The target was a protein annotated as an ATP-binding sugar transporter, possibly one domain of it. The site comprised several strands, their adjoining loops and helical residues, and the binder was an antibody Fv. Structures and binding effects alike were predicted from computer models, and none was measured.

Target sequence: MPLPLKKAVDSLFNRCGTIGNYQGRGVLFLLIEPDEVVGVGFVKAHTDTHFMKIRMSDAPDLAVGDTIETDAVTYRVHKEPVKDIHNLVWSVDVLCN

Starting heavy and light chains: VH: QVQLQESGPGLVKPSETLSLTCTVSGFSVSSYSLSWIRQPPGKGLEWIGYIFRGESKNFHSPLKSRVTISVDTSKNQFSLKLSSVTAADTAVYYCAKLPMGYDLRSGSRSSRDYWGQGTLVTVSS VL: DIQMTQSPSSLSASVGDRVTITCRASENVGIFFAWYQQKQGKAPKLLLYALSYLADGVPSRFSGSGSGTDYTLTISSLQPEDFATYFCQHLYATPYTFGQGTKLEIK

Predicted complex (target, then binder):
Amino acid sequence: MPLPLKKAVDSLFNRCGTIGNYQGRGVLFLLIEPDEVVGVGFVKAHTDTHFMKIRMSDAPDLAVGDTIETDAVTYRVHKEPVKDIHNLVWSVDVLCN
Amino acid sequence: QVQLQESGPGLVKPSETLSLTCTVSGFSVSSYSLSWIRQPPGKGLEWIGYIFRGESKNFHSPLKSRVTISVDTSKNQFSLKLSSVTAADTAVYYCAKLPMGYDLRSGSRSSRDYWGQGTLVTVSS
Amino acid sequence: DIQMTQSPSSLSASVGDRVTITCRASENVGIFFAWYQQKQGKAPKLLLYALSYLADGVPSRFSGSGSGTDYTLTISSLQPEDFATYFCQHLYATPYTFGQGTKLEIK
């Protein structure tokens, strides 16, 4: 695994991430928000899925049903996490409560 | 204005239970993780435990077997009970909101700290 | 449990000096790291969070950095109001331990 790619991933998460908690440990994640207008006038249940990127070094055993918690929101892993081709980043569908 | 205020007896006898309450104003006890921290006179800070967004969560602490932390959302308070105290438990006790669970891009309110002024609890016969 | 070891335990410095305080963690805690200032008889106050981000109202003479398990607080030009005890803390995994403190004396 090239060191420059890992350093680039770490730099991105350290600059742009959200600090949360995964199984009692700090974790950094990136959240891809759905379209912000989706919630106005809608029943919220239709598109509660959010896209999240998490470094595999923070959560090597990430699985369906696991939670990532912040002071504001608890996110739950909805579908099997997908690794990138370099085994550095999980891509995850999450539900928030 | 955010304010945290510790209250409880300043003197506790050995083998009894130390009981403190933190009254919170300016935000809900359910909004953030809130901690108890103590400082023996002339010594350093020791993190005791927390409530996570108004809920009990498992945590590791050297004091865990003697510690109960609870919340009363109707009074906007959270409390510490420390059982079987000895002279070693004499300290200033703080309740605090520590910088946890925030977005690095936005400079969120969650990155701020808030502390009570502290209350001295003396364990003495 | 993650141990936090500060050095030095105390130091004296003059106004205008550059001061560096070091904290070593027993494992890499990364960005989950904070520095606090505590003045005599007062509660601690956050100086830096997420390794290097200044808390609200903290002067820019304070800075923080870290590499691996070694973390530093730097005061670039010491002022009389900086007399205090300084604590590091990790916020990676419970218990969220503090360093033992560094007492900074002016003059």

Numbering ran sequentially along each chain and followed no antibody scheme. Binder residues are marked heavy or light below, and unmarked residues belong to the target. Each design was made from, and compared with, the best so far, termed the incumbent.

Design 1 changed heavy glycine 101 to serine and heavy tyrosine 102 to arginine, both in CDR-H3. The glycine had grazed Ile19, Thr70 and Asp71, while the tyrosine had packed on Ile19 and shared a backbone hydrogen bond with it. Following these substitutions, predicted binding was reduced. The serine bonded to Asp71, and the arginine kept the Ile19 contacts and bonded to the Asn14 and Gly17 backbones. However, heavy Leu104 lost its hold on those two residues, which may have outweighed the gains.

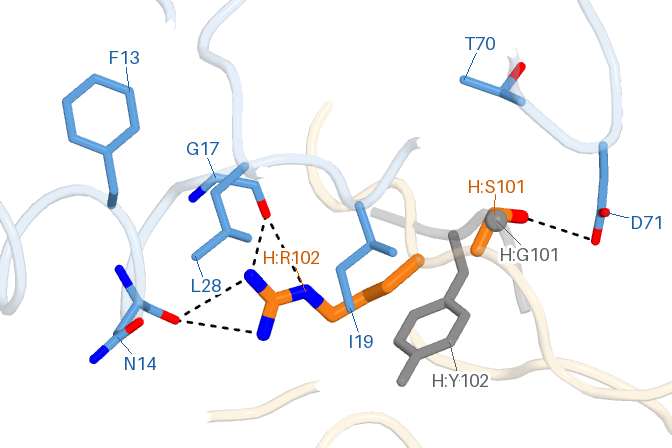
Heavy tyrosine 102 to arginine and glycine 101 to serine, with old side chains gray, new ones orange and target residues, including Asn14, Gly17, Ile19 and Asp71, blue. Throughout, dashed lines are the polar contacts of just the one model drawn; the text follows the consensus of the predictions, so the two can differ.

Design 2 changed heavy serine 31 to threonine, heavy tyrosine 32 to phenylalanine, heavy aspartate 103 to glycine and light phenylalanine 32 to leucine. The serine had brushed Asp71, the tyrosine had packed on it, and the aspartate had skimmed Cys16 to Thr18. The phenylalanine had covered Ile19, Gly26 and Val27. Predicted binding, given these substitutions, dropped. The heavy-chain contacts changed little, but the leucine no longer reached Val27, suggesting that this nonpolar patch needed a broader side chain.

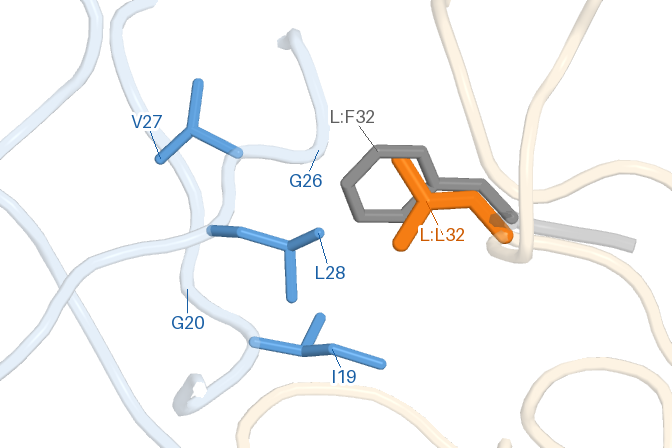
Light phenylalanine 32 to leucine, beside Ile19, Gly26 and Val27.

Design 3 changed heavy serine 31 to threonine, light phenylalanine 32 to asparagine, light tyrosine 92 to phenylalanine and light threonine 94 to valine. Besides the contacts just described, the tyrosine had shared a backbone hydrogen bond with Gly26, and the threonine had grazed Gly24. With these substitutions, the modelled complex seemed far more loosely bound. No reliable pose emerged. A small amide in place of the ring covering Ile19 was a plausible but unisolated cause.

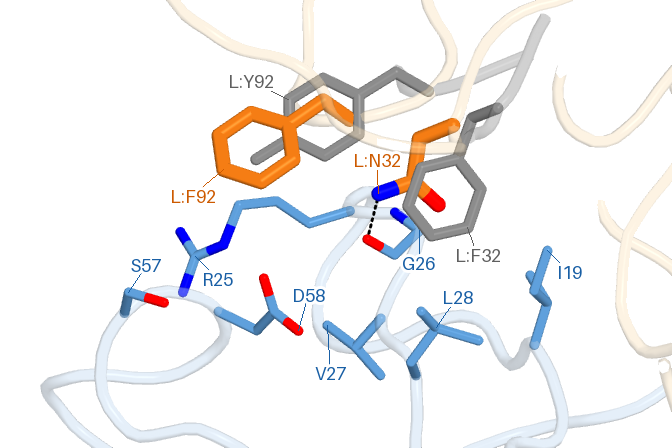
Light phenylalanine 32 to asparagine and tyrosine 92 to phenylalanine, near Ile19, Arg25, Gly26 and Val27.

Design 4 changed heavy arginine 105 to leucine, at a CDR-H3 position that had packed on Cys16. In this variant, predicted recognition of the target was poorer than in the incumbent. The leucine still met Cys16 and some contacts formed elsewhere, but heavy Leu104 lost its Gly17 hydrogen bond, and both it and light Ile31 left Asn14. The arginine may therefore have helped to position its loop.

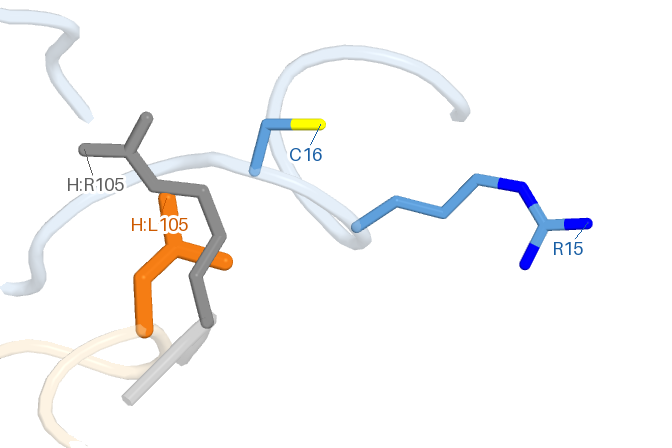
Heavy arginine 105 to leucine, beside Arg15 and Cys16.

Design 5 changed heavy arginine 53 to lysine, heavy lysine 97 to histidine, light phenylalanine 32 to aspartate and light tyrosine 92 to histidine. The arginine had hydrogen-bonded to Thr74 and the Thr70 and Asp71 backbones, the lysine had grazed Asp71, and both aromatics had met Gly26. Relative to the incumbent, these substitutions made the predicted interaction much weaker. The binder could not be placed with confidence. Lysine lacks arginine's spread of hydrogen-bond donors, and aspartate brought charge to a nonpolar patch, so either could have contributed.

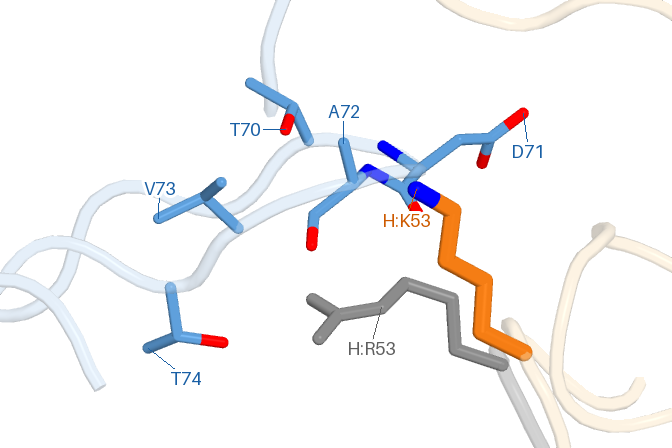
Heavy arginine 53 to lysine, with the variant laid onto the earlier pose, beside Thr70, Asp71 and Thr74.

Design 6 changed heavy tyrosine 32 to lysine, heavy phenylalanine 52 to asparagine, heavy arginine 105 to lysine and light phenylalanine 32 to asparagine. These had packed on Asp71, Glu69, Cys16 and the Ile19 patch, respectively. Following the substitutions, computed binding was reduced. The pose changed, with heavy Lys105 forming a salt bridge to Asp71 and light Asn32 meeting Arg25 and Gly26, while the other two made no stable contact. Removing three rings probably undermined the original fit.

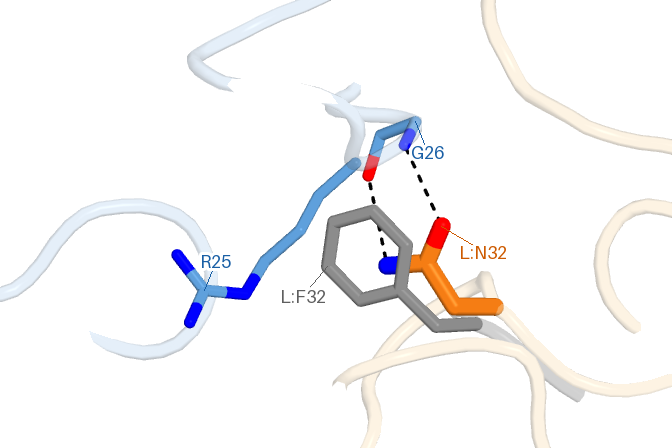
Light phenylalanine 32 to asparagine, with the old binder laid onto the new pose, near Arg25 and Gly26.

Design 7 changed light tyrosine 96 to asparagine, at a CDR-L3 position that had only brushed Asn21. Predicted binding, given this substitution, dropped sharply. The asparagine made no lasting contact, and heavy Arg53 lost its bond to Thr70. These small changes did not explain so large an effect, although the ring may have supported the junction between heavy and light chains.

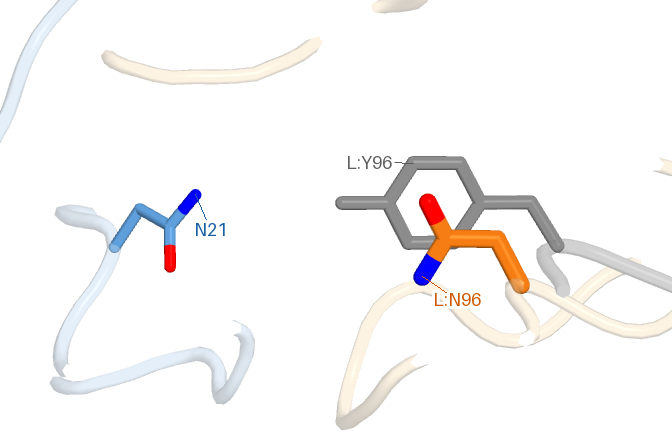
Light tyrosine 96 to asparagine, near Asn21.

Design 8 changed heavy phenylalanine 52 to leucine and light phenylalanine 32 to tyrosine. The former had rested on Glu69, and the latter on Ile19, Gly26 and Val27. With this pair, the modelled complex seemed far more loosely bound. No dependable pose was found, so it remained unclear whether the lost ring or the added hydroxyl mattered more.

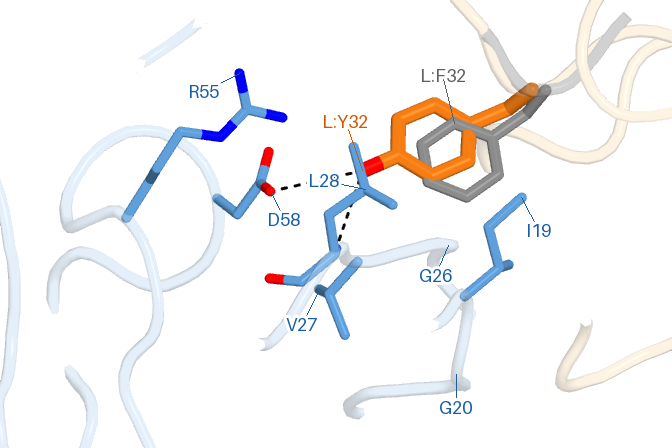
Light phenylalanine 32 to tyrosine, near Ile19, Gly26, Val27 and Leu28.

Design 9 changed heavy serine 33 to aspartate, heavy leucine 104 to lysine, light alanine 50 to asparagine and light tyrosine 96 to lysine. The leucine had packed on Asn14, Gly17 and Ile19 and bonded to Gly17 through its backbone. The alanine had grazed Ile19, the tyrosine had grazed Asn21, and the serine had made no regular contact. In this variant, predicted recognition was poorer than in the incumbent. Heavy Lys104 bonded to the Asn14 and Gly17 backbones, and heavy Arg53 gained a salt bridge to Asp71 but released Thr74. Heavy Tyr102 lost its Ile19 backbone bond, suggesting that the new polar contacts came at the expense of fit.

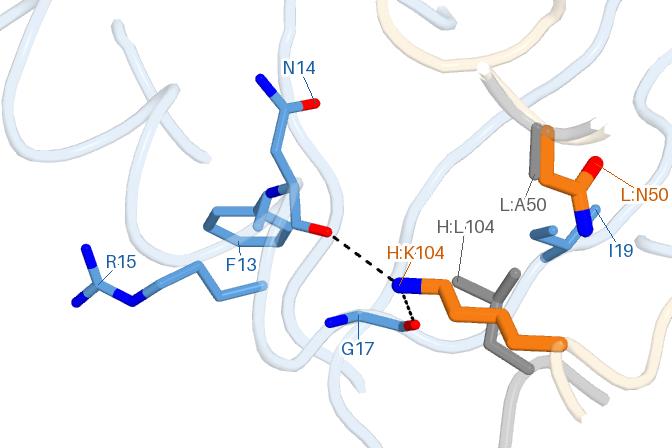
Heavy leucine 104 to lysine and light alanine 50 to asparagine, with the old binder laid onto the new pose, near Asn14, Gly17 and Ile19.

Design 10 changed heavy tyrosine 32 to tryptophan, heavy lysine 97 to tyrosine, heavy glycine 101 to isoleucine and heavy leucine 104 to methionine. The first three had lain against or near Asp71, and the leucine had spanned Asn14, Gly17 and Ile19. Relative to the incumbent, these substitutions made the predicted interaction weaker. The new tyrosine bonded to Asp71 and the isoleucine added packing, but the tryptophan only skimmed Asp71, the methionine missed Asn14, and heavy Arg53 released Thr70. The added bulk may have crowded the Asp71 loop.

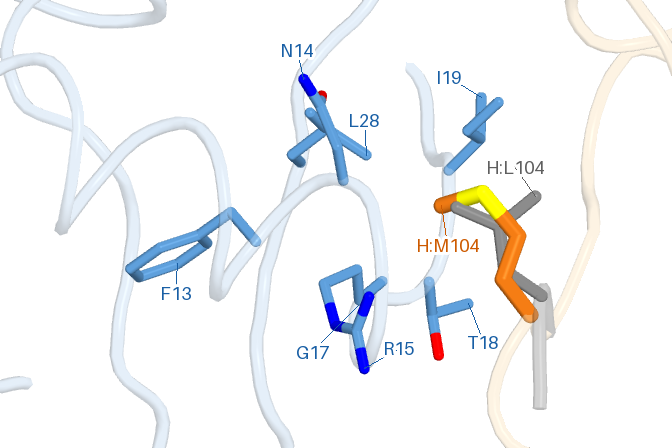
Heavy leucine 104 to methionine, near Asn14, Gly17 and Ile19.

Design 11 changed light isoleucine 31 to leucine, at a CDR-L1 position that had packed on Asn14 and Leu28. Following this substitution, predicted binding was enhanced, and the design became the incumbent. The leucine packed only on Asn14, so its contacts did not explain the gain. Its different branching may have suited the space better.

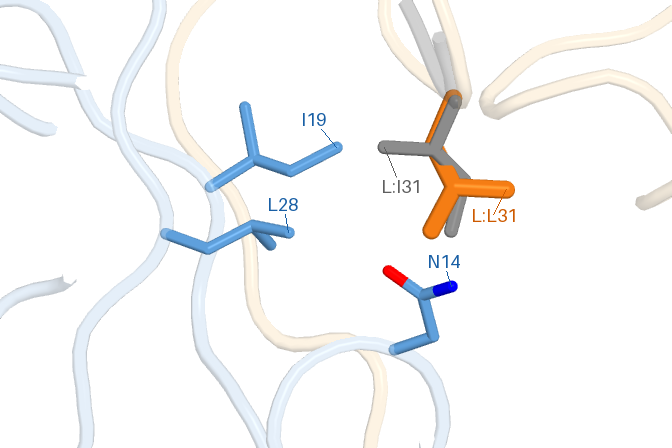
Light isoleucine 31 to leucine, beside Asn14, Ile19 and Leu28.

Design 12 changed light leucine 31 to valine, shortening the side chain that had rested on Asn14. Predicted binding, given this substitution, dropped, and leucine was retained. The valine packed on Ile19 and Leu28 instead, which perhaps did not compensate for leaving Asn14.

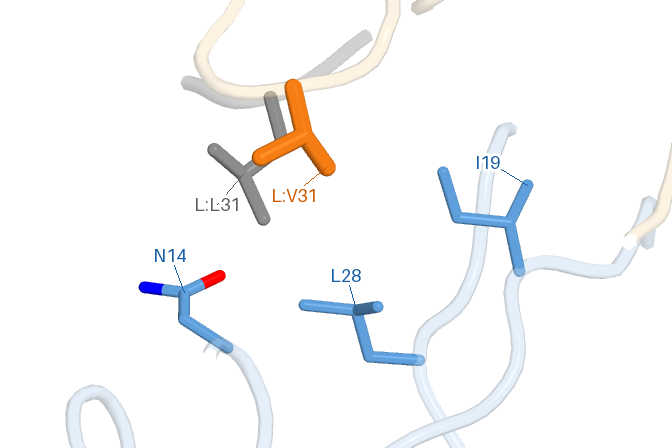
Light leucine 31 to valine, beside Asn14, Ile19 and Leu28.

Design 13 changed heavy lysine 97 to arginine, heavy glycine 101 to aspartate, light leucine 31 to asparagine and light tyrosine 92 to phenylalanine. In the incumbent, the lysine had formed a salt bridge with Asp71 and the glycine a backbone bond with it. The leucine had met Asn14, and the tyrosine had bonded to Arg25 and Gly26. With these substitutions, the modelled complex seemed far more loosely bound. Its pose was uncertain, and repulsion between the new aspartate and Asp71 was one possible cause.

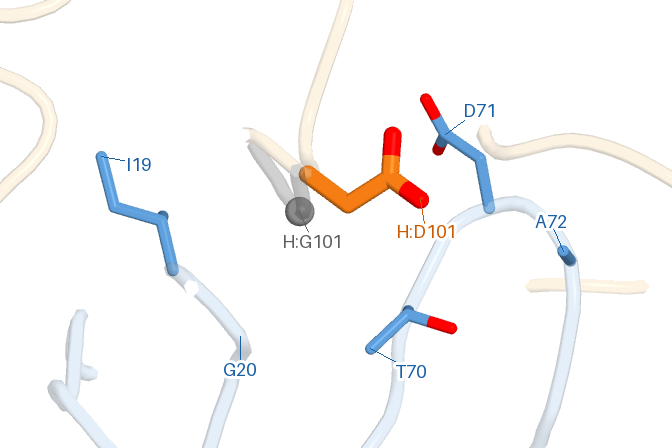
Heavy glycine 101 to aspartate, near Ile19, Thr70 and Asp71.

Design 14 changed heavy tyrosine 102 to valine and light tyrosine 92 to arginine. The first had packed on and bonded to Ile19, and the second had bonded to Arg25 and Gly26. In this variant, predicted recognition was improved over the incumbent, and both substitutions were carried forward. The valine preserved both Ile19 contacts, suggesting that no ring was needed there. The arginine kept the Gly26 backbone bond, added another and formed a salt bridge with Asp58. These plausibly offset its closeness to Arg25 and Arg55, although neither substitution was tested alone.

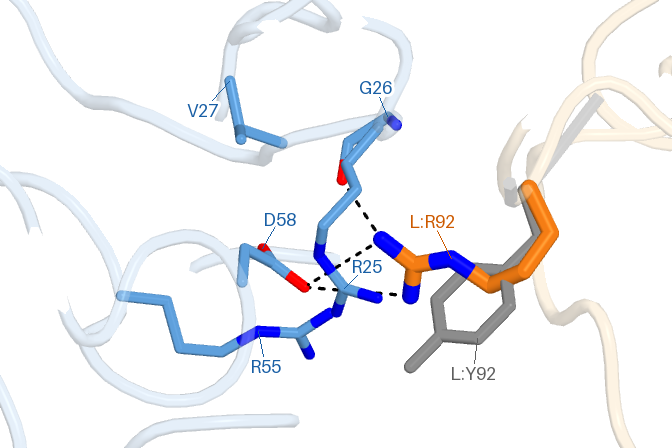
Light tyrosine 92 to arginine, near Arg25, Gly26, Arg55 and Asp58.

Design 15 changed heavy serine 33 to glutamine, heavy methionine 100 to asparagine, light glycine 30 to glutamate and light leucine 31 to valine. In the incumbent, the serine had bonded to Glu69, and the methionine had packed on Asn21 and bonded to Asp71 through its backbone. The glycine had made no persistent contact, and the leucine had met Asn14 and Leu28. Relative to the incumbent, these substitutions made the predicted interaction stronger, and all four were kept. The glutamate engaged Asn14 and formed a salt bridge with Arg55, despite nearby Asp10 and Asp58. The asparagine bonded twice to Asp71 through its backbone, and heavy Arg53 regained the Thr70 and Asp71 backbones, while the glutamine gave up Glu69. The valine now reached Asn14 as well as Ile19 and Leu28, so its value probably depended on context.

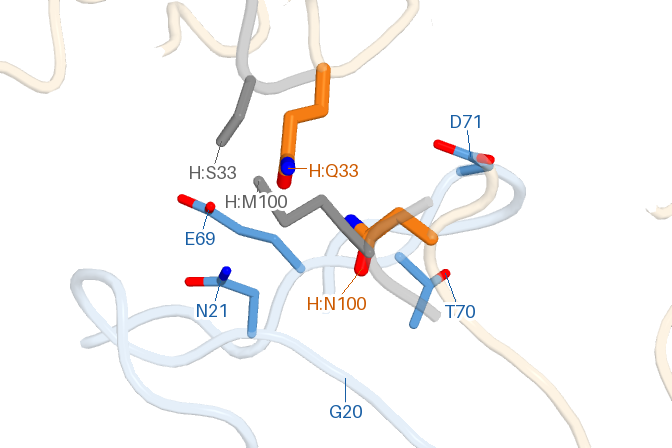
Heavy methionine 100 to asparagine and serine 33 to glutamine, near Asn21, Glu69 and Asp71.

Design 16 changed heavy serine 31 to isoleucine, at a CDR-H1 position that had grazed Asp71. Following this substitution, predicted binding was essentially unaltered, and the incumbent stood. The isoleucine likewise only brushed Asp71, consistent with a peripheral position, although heavy Arg53 lost its bonds to the target backbone.

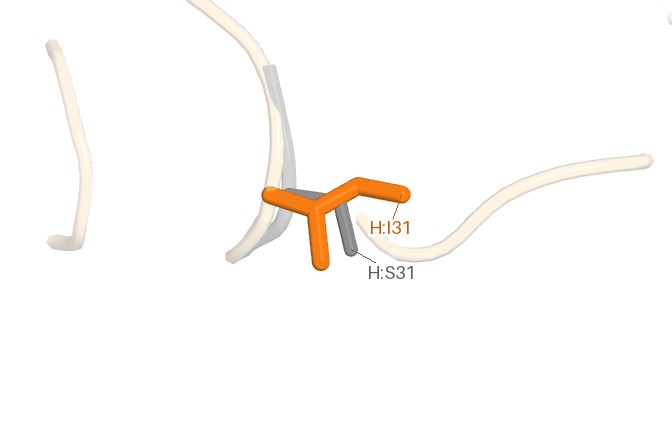
Heavy serine 31 to isoleucine, with no target residue close enough to be drawn.

Design 17 changed heavy asparagine 100 to isoleucine and light valine 31 to tyrosine. The asparagine had bonded to Asp71, and the valine had packed on Asn14, Ile19 and Leu28. Predicted binding, given this pair, dropped. The isoleucine packed on Asn21 without holding Asp71, the tyrosine met only Asn14, and heavy Arg53 again lost its bonds to the target backbone. Losses in either region could have been responsible.

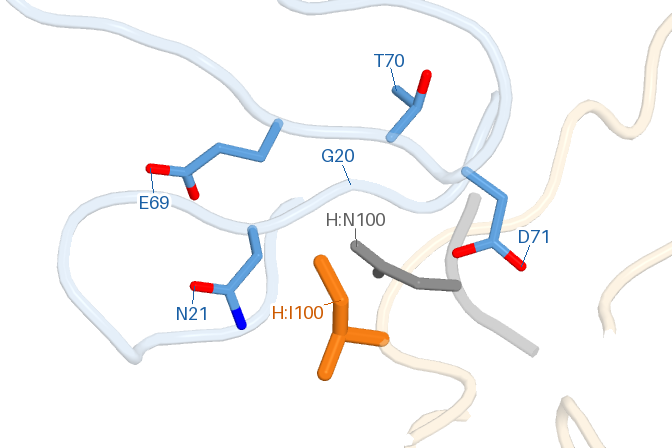
Heavy asparagine 100 to isoleucine, near Asn21, Thr70 and Asp71.

Design 15 was the best overall, with a confidently modelled interface and far better predicted binding than the start. It carried heavy Gln33, Asn100 and Val102 together with light Glu30, Val31 and Arg92.

Final heavy and light chains: VH: QVQLQESGPGLVKPSETLSLTCTVSGFSVSSYQLSWIRQPPGKGLEWIGYIFRGESKNFHSPLKSRVTISVDTSKNQFSLKLSSVTAADTAVYYCAKLPNGVDLRSGSRSSRDYWGQGTLVTVSS VL: DIQMTQSPSSLSASVGDRVTITCRASENVEVFFAWYQQKQGKAPKLLLYALSYLADGVPSRFSGSGSGTDYTLTISSLQPEDFATYFCQHLRATPYTFGQGTKLEIK

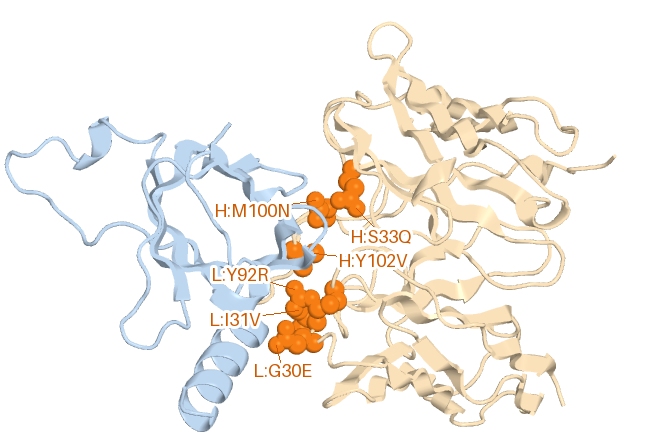
The final complex, with the target pale blue, the binder pale orange and side chains that differ from the start as orange spheres.

The predictions favored nonpolar cover around Ile19 and Leu28, supplied by phenylalanine at light 32 and aliphatic residues at light 31, heavy 102 and heavy 104. Backbone hydrogen bonds to Gly17, Ile19, Gly24 and Gly26 framed this patch. Beside it, the favored design paired light Arg92 with Asp58 and light Glu30 with Arg55. Around Asp71, it used heavy Arg53 and the backbone of heavy Asn100 for hydrogen bonding, with heavy Tyr32 and Phe52 packing on Asp71 and Glu69.

The clearest changes to avoid were those tested singly: light tyrosine 96 to asparagine, at a position that ultimately bonded to Asn21 and Gly24, and heavy arginine 105 to leucine. Every design replacing light Phe32 or heavy Gly101 also fared worse, though always alongside other substitutions. In general, the predictions favored new contacts that left the existing packing and backbone bonds largely intact.